# A minibinder for an acidic face of a Knr4/Smi1-like protein

A lone arginine stands out among the aspartates and glutamates of this binding site. It belongs to the target, a Knr4/Smi1-like domain-containing protein from Actinomycetes, which a 78-residue minibinder meets mainly through its first helix and second strand. All structures here are computer models, and every effect on binding is predicted from them rather than measured.

The target, possibly one domain of a longer protein: MPPPSGAGEKIDWQAAEARWGTAFPRDYMAFMAVYGVGDLGTEEDPDQVGVLSPFPTGGYEFSPQDFEDETGNARLTWEEEGPDQDDLDLDPEHILAWGGSDSADIFCWLTSDPDPENWPVLLFARHGSVTCEVVPCGMAEFLRRLLANEHASYKIDFTPAPRFVHWRTKRGFPAPAQ

The starting binder: GEIDVFVKSEKSPWNVRFVSARILDKNGFDPDKIHKIHAEPDPDSPNPNPRLVIVVTDEDVEDIVAVLREHYGRVEIQ

The predicted pose of the binder on its target:
């Protein structure tokens, strides 16, 4: 994982659990504590993968706010295209987006297990041969494999080196109103 | 090439990104030709209305812009 560029995000996890009706996996909570809301990319292309927050971060239009919009997009994609996919039968209520790519891919958890430590990643890749794919790892391991080019059929190029940029340090964006 | 889409909409940039990608896919453009979609502040706006920045293969820029202009009022090539 690249060095963090900020102080992470302080999140009220009890309020997040109340808002979303679930606890969250420890790897996501650790990621948010160290990195926060922001983007993985390179110096030349800093916004290749974004990670979402359980709360709006002040109405910034250029970063994901909370899980809601991309969750709705993933669920719509499943509802429109998923019935043609033979190897999965998903309940849309168990799709929860945590991130996305600058190619409009959507990274989700499949939240069917009541224990969030058991949630796999559910990948909606626009280039894929199927609507979505279950990746049997957690969110942090998914990102590690992505940075290391260790996924069999899904790649993002972080050459020459990956960077993480916190949403508050993005240049040219005004500070949010207090 | 780079295409700027200036959205004056109640829809979020994330929904505009999603819808724009689907419009291009449905019009037969290869998803690999859309190298980047992200939102950034419009430097000329007094409000933080975002623009979507879409990076596409140069040979398709004019055809892609023509399709996007059917759906959005202000689309510019950079």
């Amino acid at each position: 994982m690249p060095p963090p560029s900020g102080a992470g995000e302080k999140i009220d996890w009890q309020a997040a659990e109340a808002r979303w009706g679930t606890a969250f996996p420890r790897d996501y909570m650790a990621f948010m504590a160290v990195y926060g809301v922001g983007d993985l990319g390179t110096e030349e292309d800093p916004d290749q993968v974004g990670v979402l927050s359980p709360f709006p971060t002040g109405g910034y239009e250029f970063s994901p706010q909370d899980f809601e919009d991309e969750t709705g997009n993933a669920r719509l994609t499943w509802e429109e295209e998923g019935p043609d996919q033979d190897d999965l039968d998903l309940d849309p209520e168990h799709i929860l987006a945590w991130g996305g790519s600058d190619s409009a891919d959507i990274f989700c958890w499949l939240t069917s297990d009541p224990d969030p430590e058991n949630w796999p990643v559910l990948l909606f890749a626009r280039h894929g041969s199927v609507t979505c794919e279950v990746v049997p790892c957690g969110m942090a391991e998914f990102l590690r494999r992505l940075l290391a080019n260790e996924h069999a059929s899904y790649k993002i190029d972080f050459t020459p080196a990956p960077r993480f940029v916190h949403w508050r340090t993005k240049r040219g964006f005004p500070a949010p109103a207090q | 090439g780079e295409i700027d889409v200036f959205v004056k909409s109640e829809k979020s940039p994330w929904n505009v990104r999603f819808v724009s990608a689907r419009i291009l896919d449905k019009n037969g453009f290869d998803p690999d030709k859309i190298h980047k979609i992200h939102a950034e502040p419009d430097p000329d706006s007094p409000n933080p209305n975002p623009r979507l920045v879409i990076v596409v293969t140069d040979e398709d820029v004019e055809d892609i812009v023509a399709v996007l202009r059917e759906h959005y009022g202000r689309v510019e090539i950079q």

Each variant makes one or more replacements in the binder and is compared with the baseline, the best design up to that point.

## The first helix and the loop after it

The first replacement is Ile34→Leu, at a loop residue that only grazes the target's Arg126. Predicted affinity decreases sharply, and the binder has no reliable placement on the target. So faint a contact does not explain this, though isoleucine's shape may support the loop.

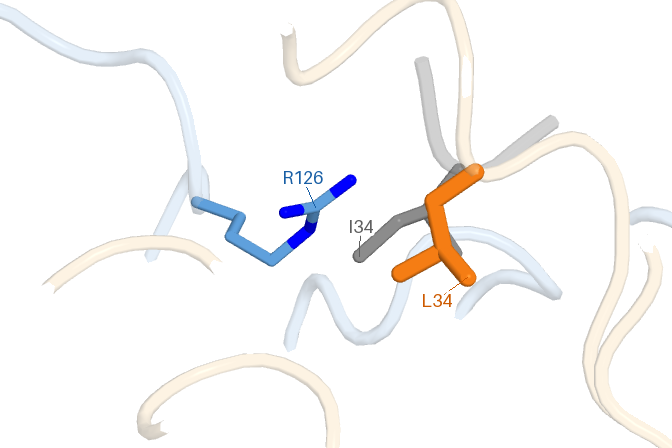
Ile34→Leu near the target's Arg126, with the old side chain gray, the new one orange and target residues blue. Here and below, any dashes link polar atoms that lie close in one sampled model; a bond that most other predictions lack is treated as absent in the text.

Pro13→Ala and Ala21→Thr both fall in the first helix. Pro13 has no consistent target contact, while Ala21 rests against the target's Arg126. This variant is a poorer predicted binder, with an uncertain pose. Threonine may crowd the arginine, or losing proline may alter the start of the helix.

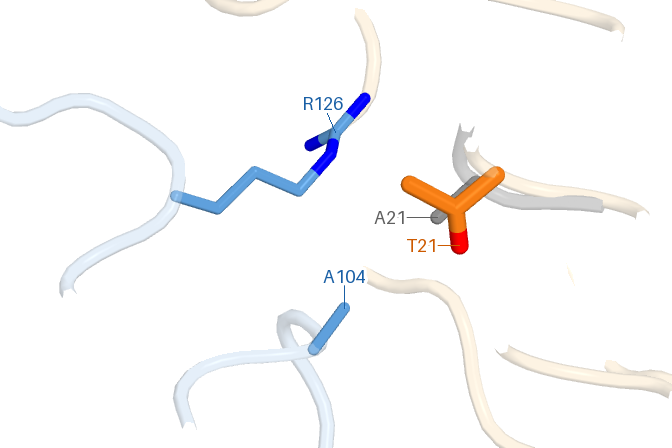
Ala21→Thr beside the target's Ala104 and Arg126.

Asn15→His replaces a helix residue that hydrogen-bonds to the target's Asn73. The modelled interface improves, and His15 joins the baseline. The histidine lies against the target's Asp69, while the binder's Trp14 gains packing on the target's Gly50 and Gly99. The ring may seat this end of the helix more snugly, outweighing the lost hydrogen bond.

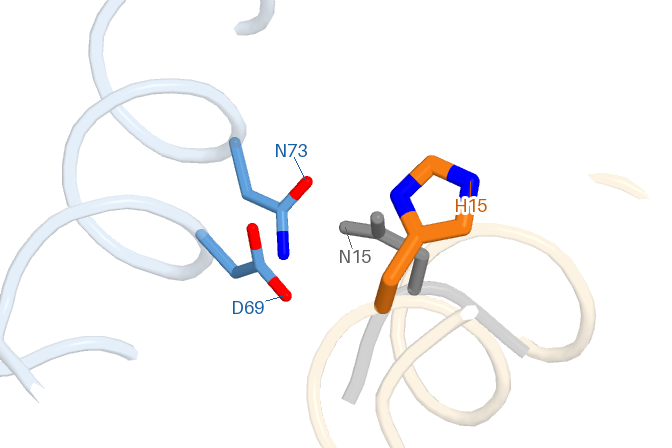
Asn15→His with the target's Asp69 and Asn73.

Ala21→Gln and Asp25→Glu lengthen two helix residues facing the target's Arg126, the first packing on it and the second forming a salt bridge. The pair is predicted to destabilize the complex severely, and no dependable pose emerges. Since glutamate preserves the charge, added bulk is a plausible cause, at either position or both.

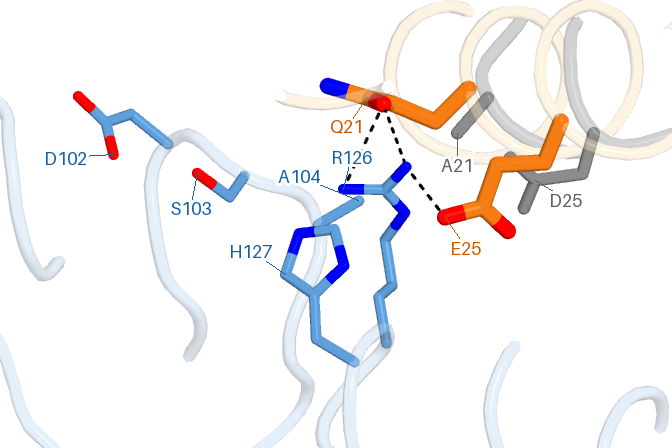
Ala21→Gln and Asp25→Glu near the target's Asp102, Ser103, Ala104, Arg126 and His127.

## Around the second strand

Lys33→Arg changes a loop residue with no lasting target contact, and His35→Lys a strand residue that brushes the target's Ser103. Predicted affinity decreases. Arg33 stays clear of the target and Lys35 brushes the same serine, so the contacts offer no explanation.

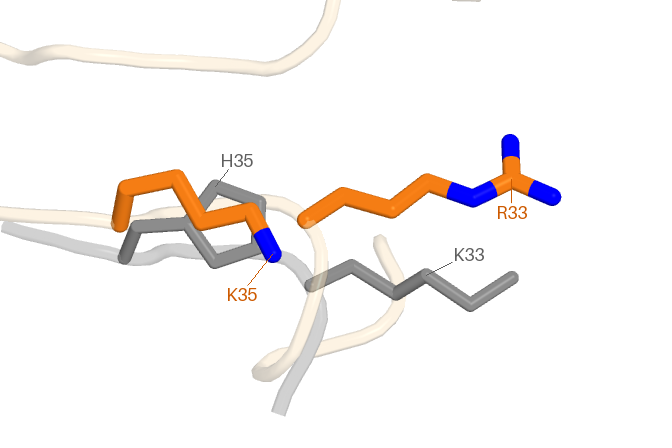
Lys33→Arg and His35→Lys, with no target residue near enough to draw.

Next come Arg22→Glu and Lys36→Tyr. On the helix, Arg22 forms a salt bridge with the target's Glu80; on the strand, Lys36 pairs with the target's Asp45, Asp47 and Asp102. The modelled interface deteriorates badly, leaving no convincing pose. Both replacements remove a positive charge facing acids, and Glu22 could add repulsion, so either might be responsible.

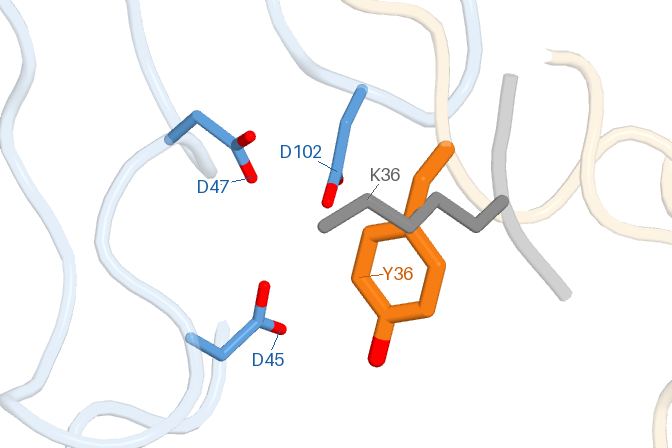
Lys36→Tyr among the target's Asp45, Asp47 and Asp102, with the variant overlaid on the earlier design's pose.

Lys36→Glu changes that same aspartate-bound lysine, alongside Glu40→Asp, a strand position that scarcely reaches the target's Lys170. The result is a much poorer predicted binder that finds no settled position. Placing a carboxylate among aspartates is the likelier cause, although the shortened residue 40 may contribute.

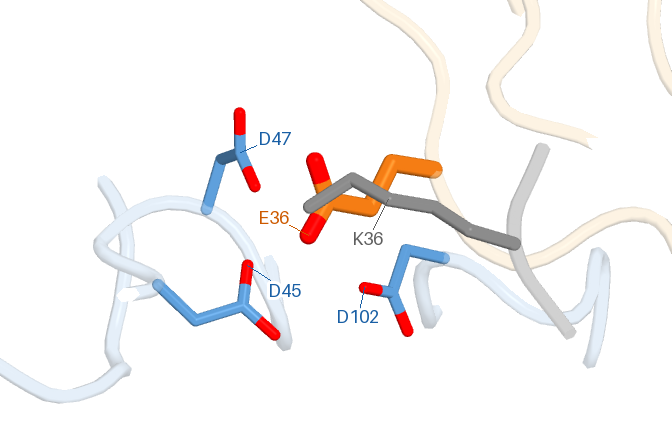
Lys36→Glu facing the target's Asp45, Asp47 and Asp102, superimposed on the earlier design's pose.

## The third strand and the central contacts

Arg51→Phe alters a third-strand residue with no regular target contact. It is predicted to destabilize the complex. Phe51 finds no partner either, but contacts shift elsewhere. The binder's Arg17 gains packing on the target's Ser101 and Asp102, and its Pro31 gains a backbone hydrogen bond to the target's Arg126.

Meanwhile, the binder's Lys36 loses its salt bridges to the target's Asp47 and Asp102, and its His38 no longer hydrogen-bonds to that Asp47. These losses may outweigh the gains.

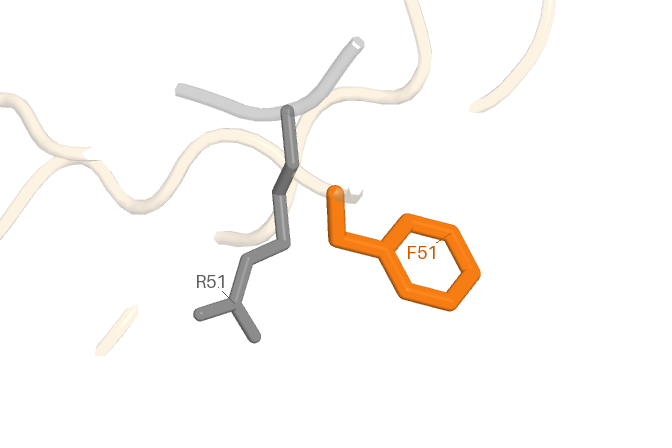
Arg51→Phe, with no target residue within drawing range.

Arg17→Asn changes a helix residue that forms a salt bridge with the target's Glu70, hydrogen-bonds to the backbone of its Ser101 and packs on its Ala104. Predicted affinity decreases steeply, and the pose becomes unreliable. Short, neutral asparagine probably lacks both the reach and the charge to link these partners.

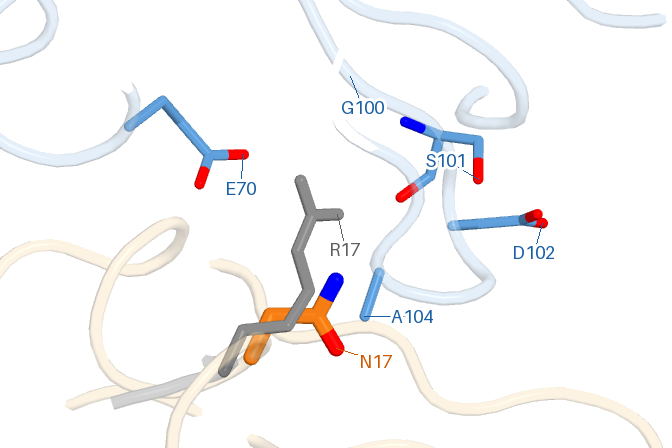
Arg17→Asn with the target's Glu70, Gly100, Ser101, Asp102 and Ala104.

Trp14→Val is combined with Lys36→His. The tryptophan lies across the target's Gly50, Leu52, Gln65, Glu70, Gly99 and Gly100, while the lysine engages the aspartate cluster. The modelled interface deteriorates greatly, with no trustworthy placement. Valine cannot cover the flat surface that glycines offer a large ring, and histidine is mostly uncharged, so both could matter.

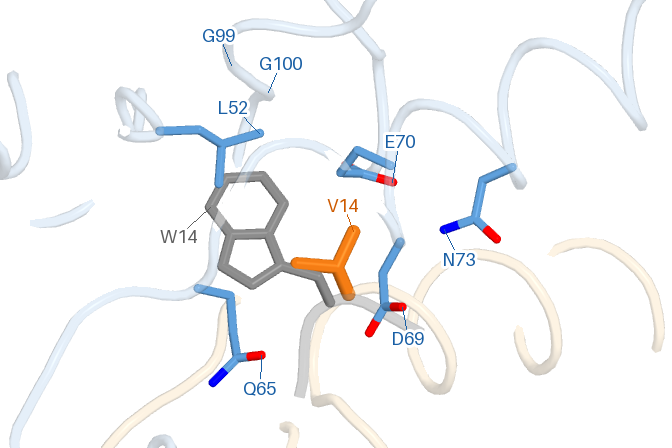
Trp14→Val near the target's Leu52, Gln65, Glu70, Gly99 and Gly100, laid over the earlier design's pose.

Ala21→Arg is made alone, where the helix rests on the target's Arg126. This is a far poorer predicted binder, again without a clear pose. Like charges may repel, but the variants with neutral threonine and glutamine here also lost ground. The simplest inference covering them all is that space is tight.

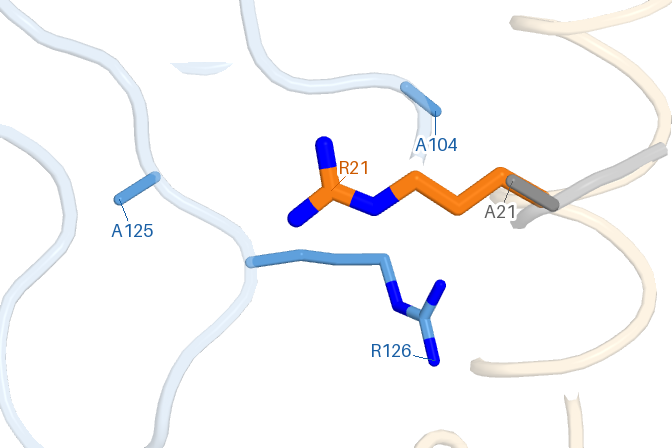
Ala21→Arg beside the target's Ala104, Ala125 and Arg126.

Lys36→Ile, also made alone, replaces the lysine that bridges the target's Asp45, Asp47 and Asp102. It is predicted to destabilize the complex strongly, and no stable placement is found. This isolates the position's importance. Together with the tyrosine, glutamate and histidine variants, it suggests that the aspartates need a long, positively charged partner.

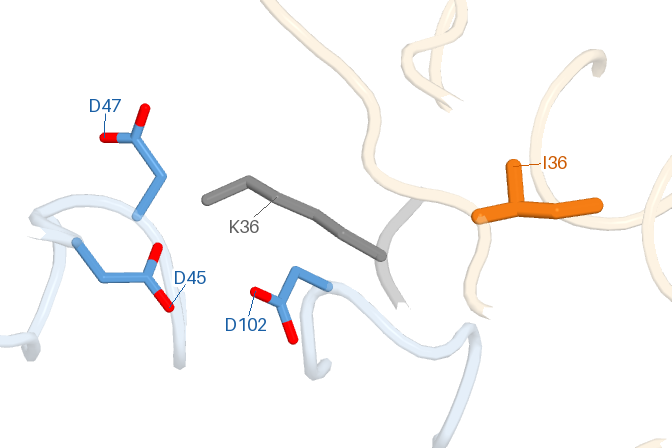
Lys36→Ile among the target's Asp45, Asp47 and Asp102.

## The edges of the interface

Pro13→Lys accompanies Arg51→Phe, and neither original residue touches the target consistently. Predicted affinity decreases dramatically, with the pose left unresolved. Phe51 alone cost less, which implicates the change at position 13. Proline may help shape the start of the helix, an idea also consistent with the earlier Ala13 variant.

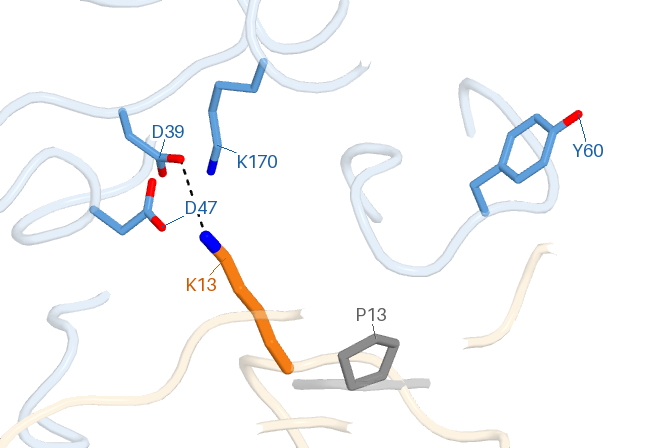
Pro13→Lys with the target's Asp39, Asp47, Tyr60 and Lys170.

Pro50→Asp and Arg51→Phe change neighbors on the third strand, both without a steady target contact. The modelled interface improves, and both enter the baseline. Asp50 remains unpartnered, while Phe51 just reaches the target's Ser63. The binder's Arg22, Pro31 and His35 gain contacts with the target's Leu76, Arg126 and Ser103 respectively, although its Lys36 loses the bridge to the target's Asp47.

Because Phe51 alone was unfavorable, Asp50 makes the difference in this pairing. Removing proline may let the strand adjust around the ring.

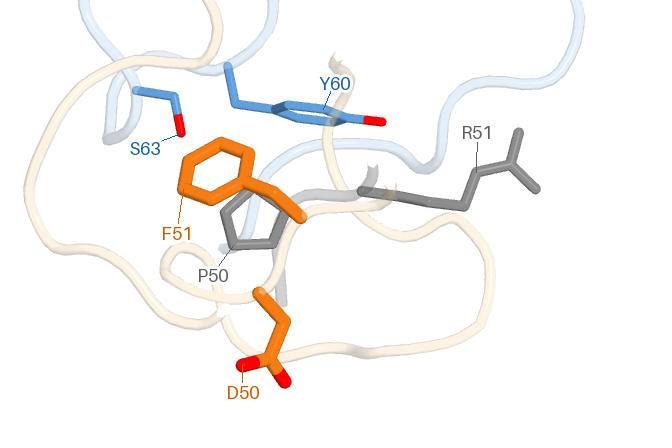
Pro50→Asp and Arg51→Phe near the target's Tyr60 and Ser63.

In the loop after the helix, Pro31→Arg replaces a residue packed on the target's Arg126, and Asp32→Leu one that hydrogen-bonds to the target's His127. The variant is a much poorer predicted binder with no credible pose. Arginine facing arginine, a looser loop or the missing hydrogen bond could each contribute.

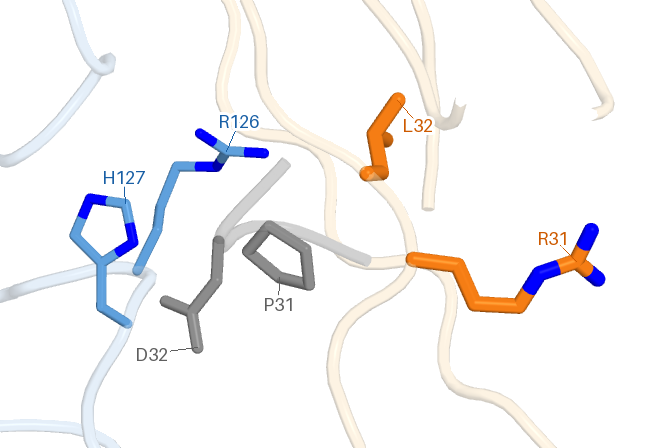
Pro31→Arg and Asp32→Leu by the target's Arg126 and His127, overlaid on the earlier design's pose.

Asp4→Leu changes a first-strand residue with no sustained target contact, and His35→Lys one that makes a backbone hydrogen bond to the target's Ser103. Together they are predicted to stabilize the complex, and both are kept. Leu4 stays off the interface, while Lys35 only skims the target's Asp102 and Ser103. The binder's Asp32 gains packing on the target's His127, and its His38 loses the hydrogen bond to the target's Asp47.

These contacts explain little. A more positive binder may suit the acidic site, but Lys35 also appeared in an earlier, poorer variant, so neither replacement can take the credit alone.

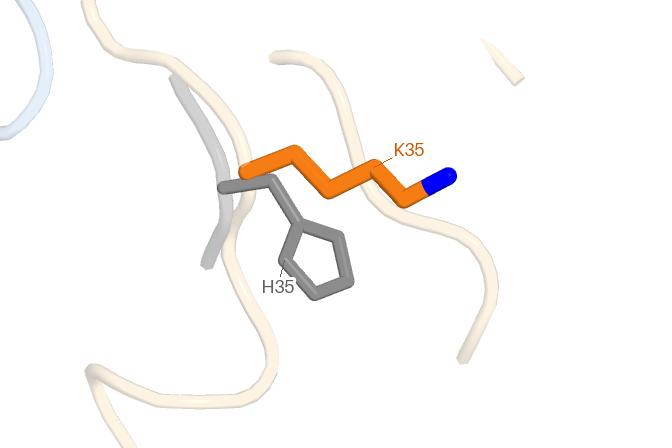
His35→Lys, with no target residue close enough to show.

## The whole interface

That last variant is the best overall, carrying Asp4→Leu, Asn15→His, His35→Lys, Pro50→Asp and Arg51→Phe. It is a far better predicted binder than the starting design, and its interface is modelled with confidence.

The final binder: GEILVFVKSEKSPWHVRFVSARILDKNGFDPDKIKKIHAEPDPDSPNPNDFLVIVVTDEDVEDIVAVLREHYGRVEIQ

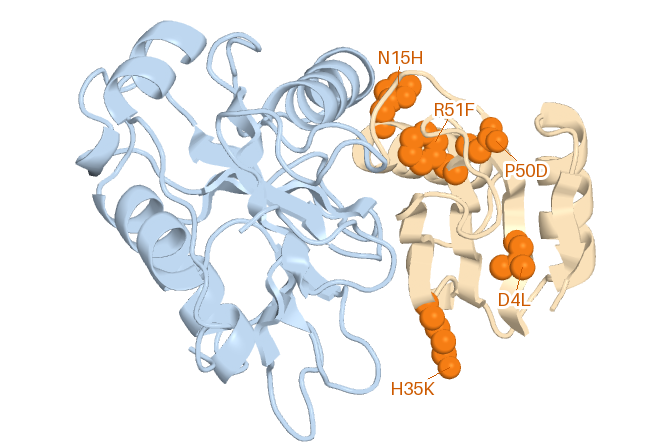
The final complex, with the target pale blue, the binder pale orange and side chains that differ from the start as orange spheres.

The predictions favor long, positive side chains facing the target's acids: Arg17 toward Glu70, and Lys36 toward Asp45 and Asp102. The binder's Arg22 and Lys26 also pair with the target's Glu80, and its Ile37 makes a backbone hydrogen bond with the target's Asp102.

Rings supply much of the modelled packing, with Trp14 on the target's glycine-rich patch, His15 on its Asp69, and Phe18 on its Asn73, Leu76 and Ile106. Of these, only His15 was tested alone. Around the target's Arg126, the favored arrangement is a small Ala21, an acidic Asp25 and a compact Pro31.

The predictions argue against enlarging binder position 21, removing the charge at 17 or 36, or swapping Ile34 for leucine. More tentatively, they favor keeping Pro13, and they support Phe51 only in the company of Asp50.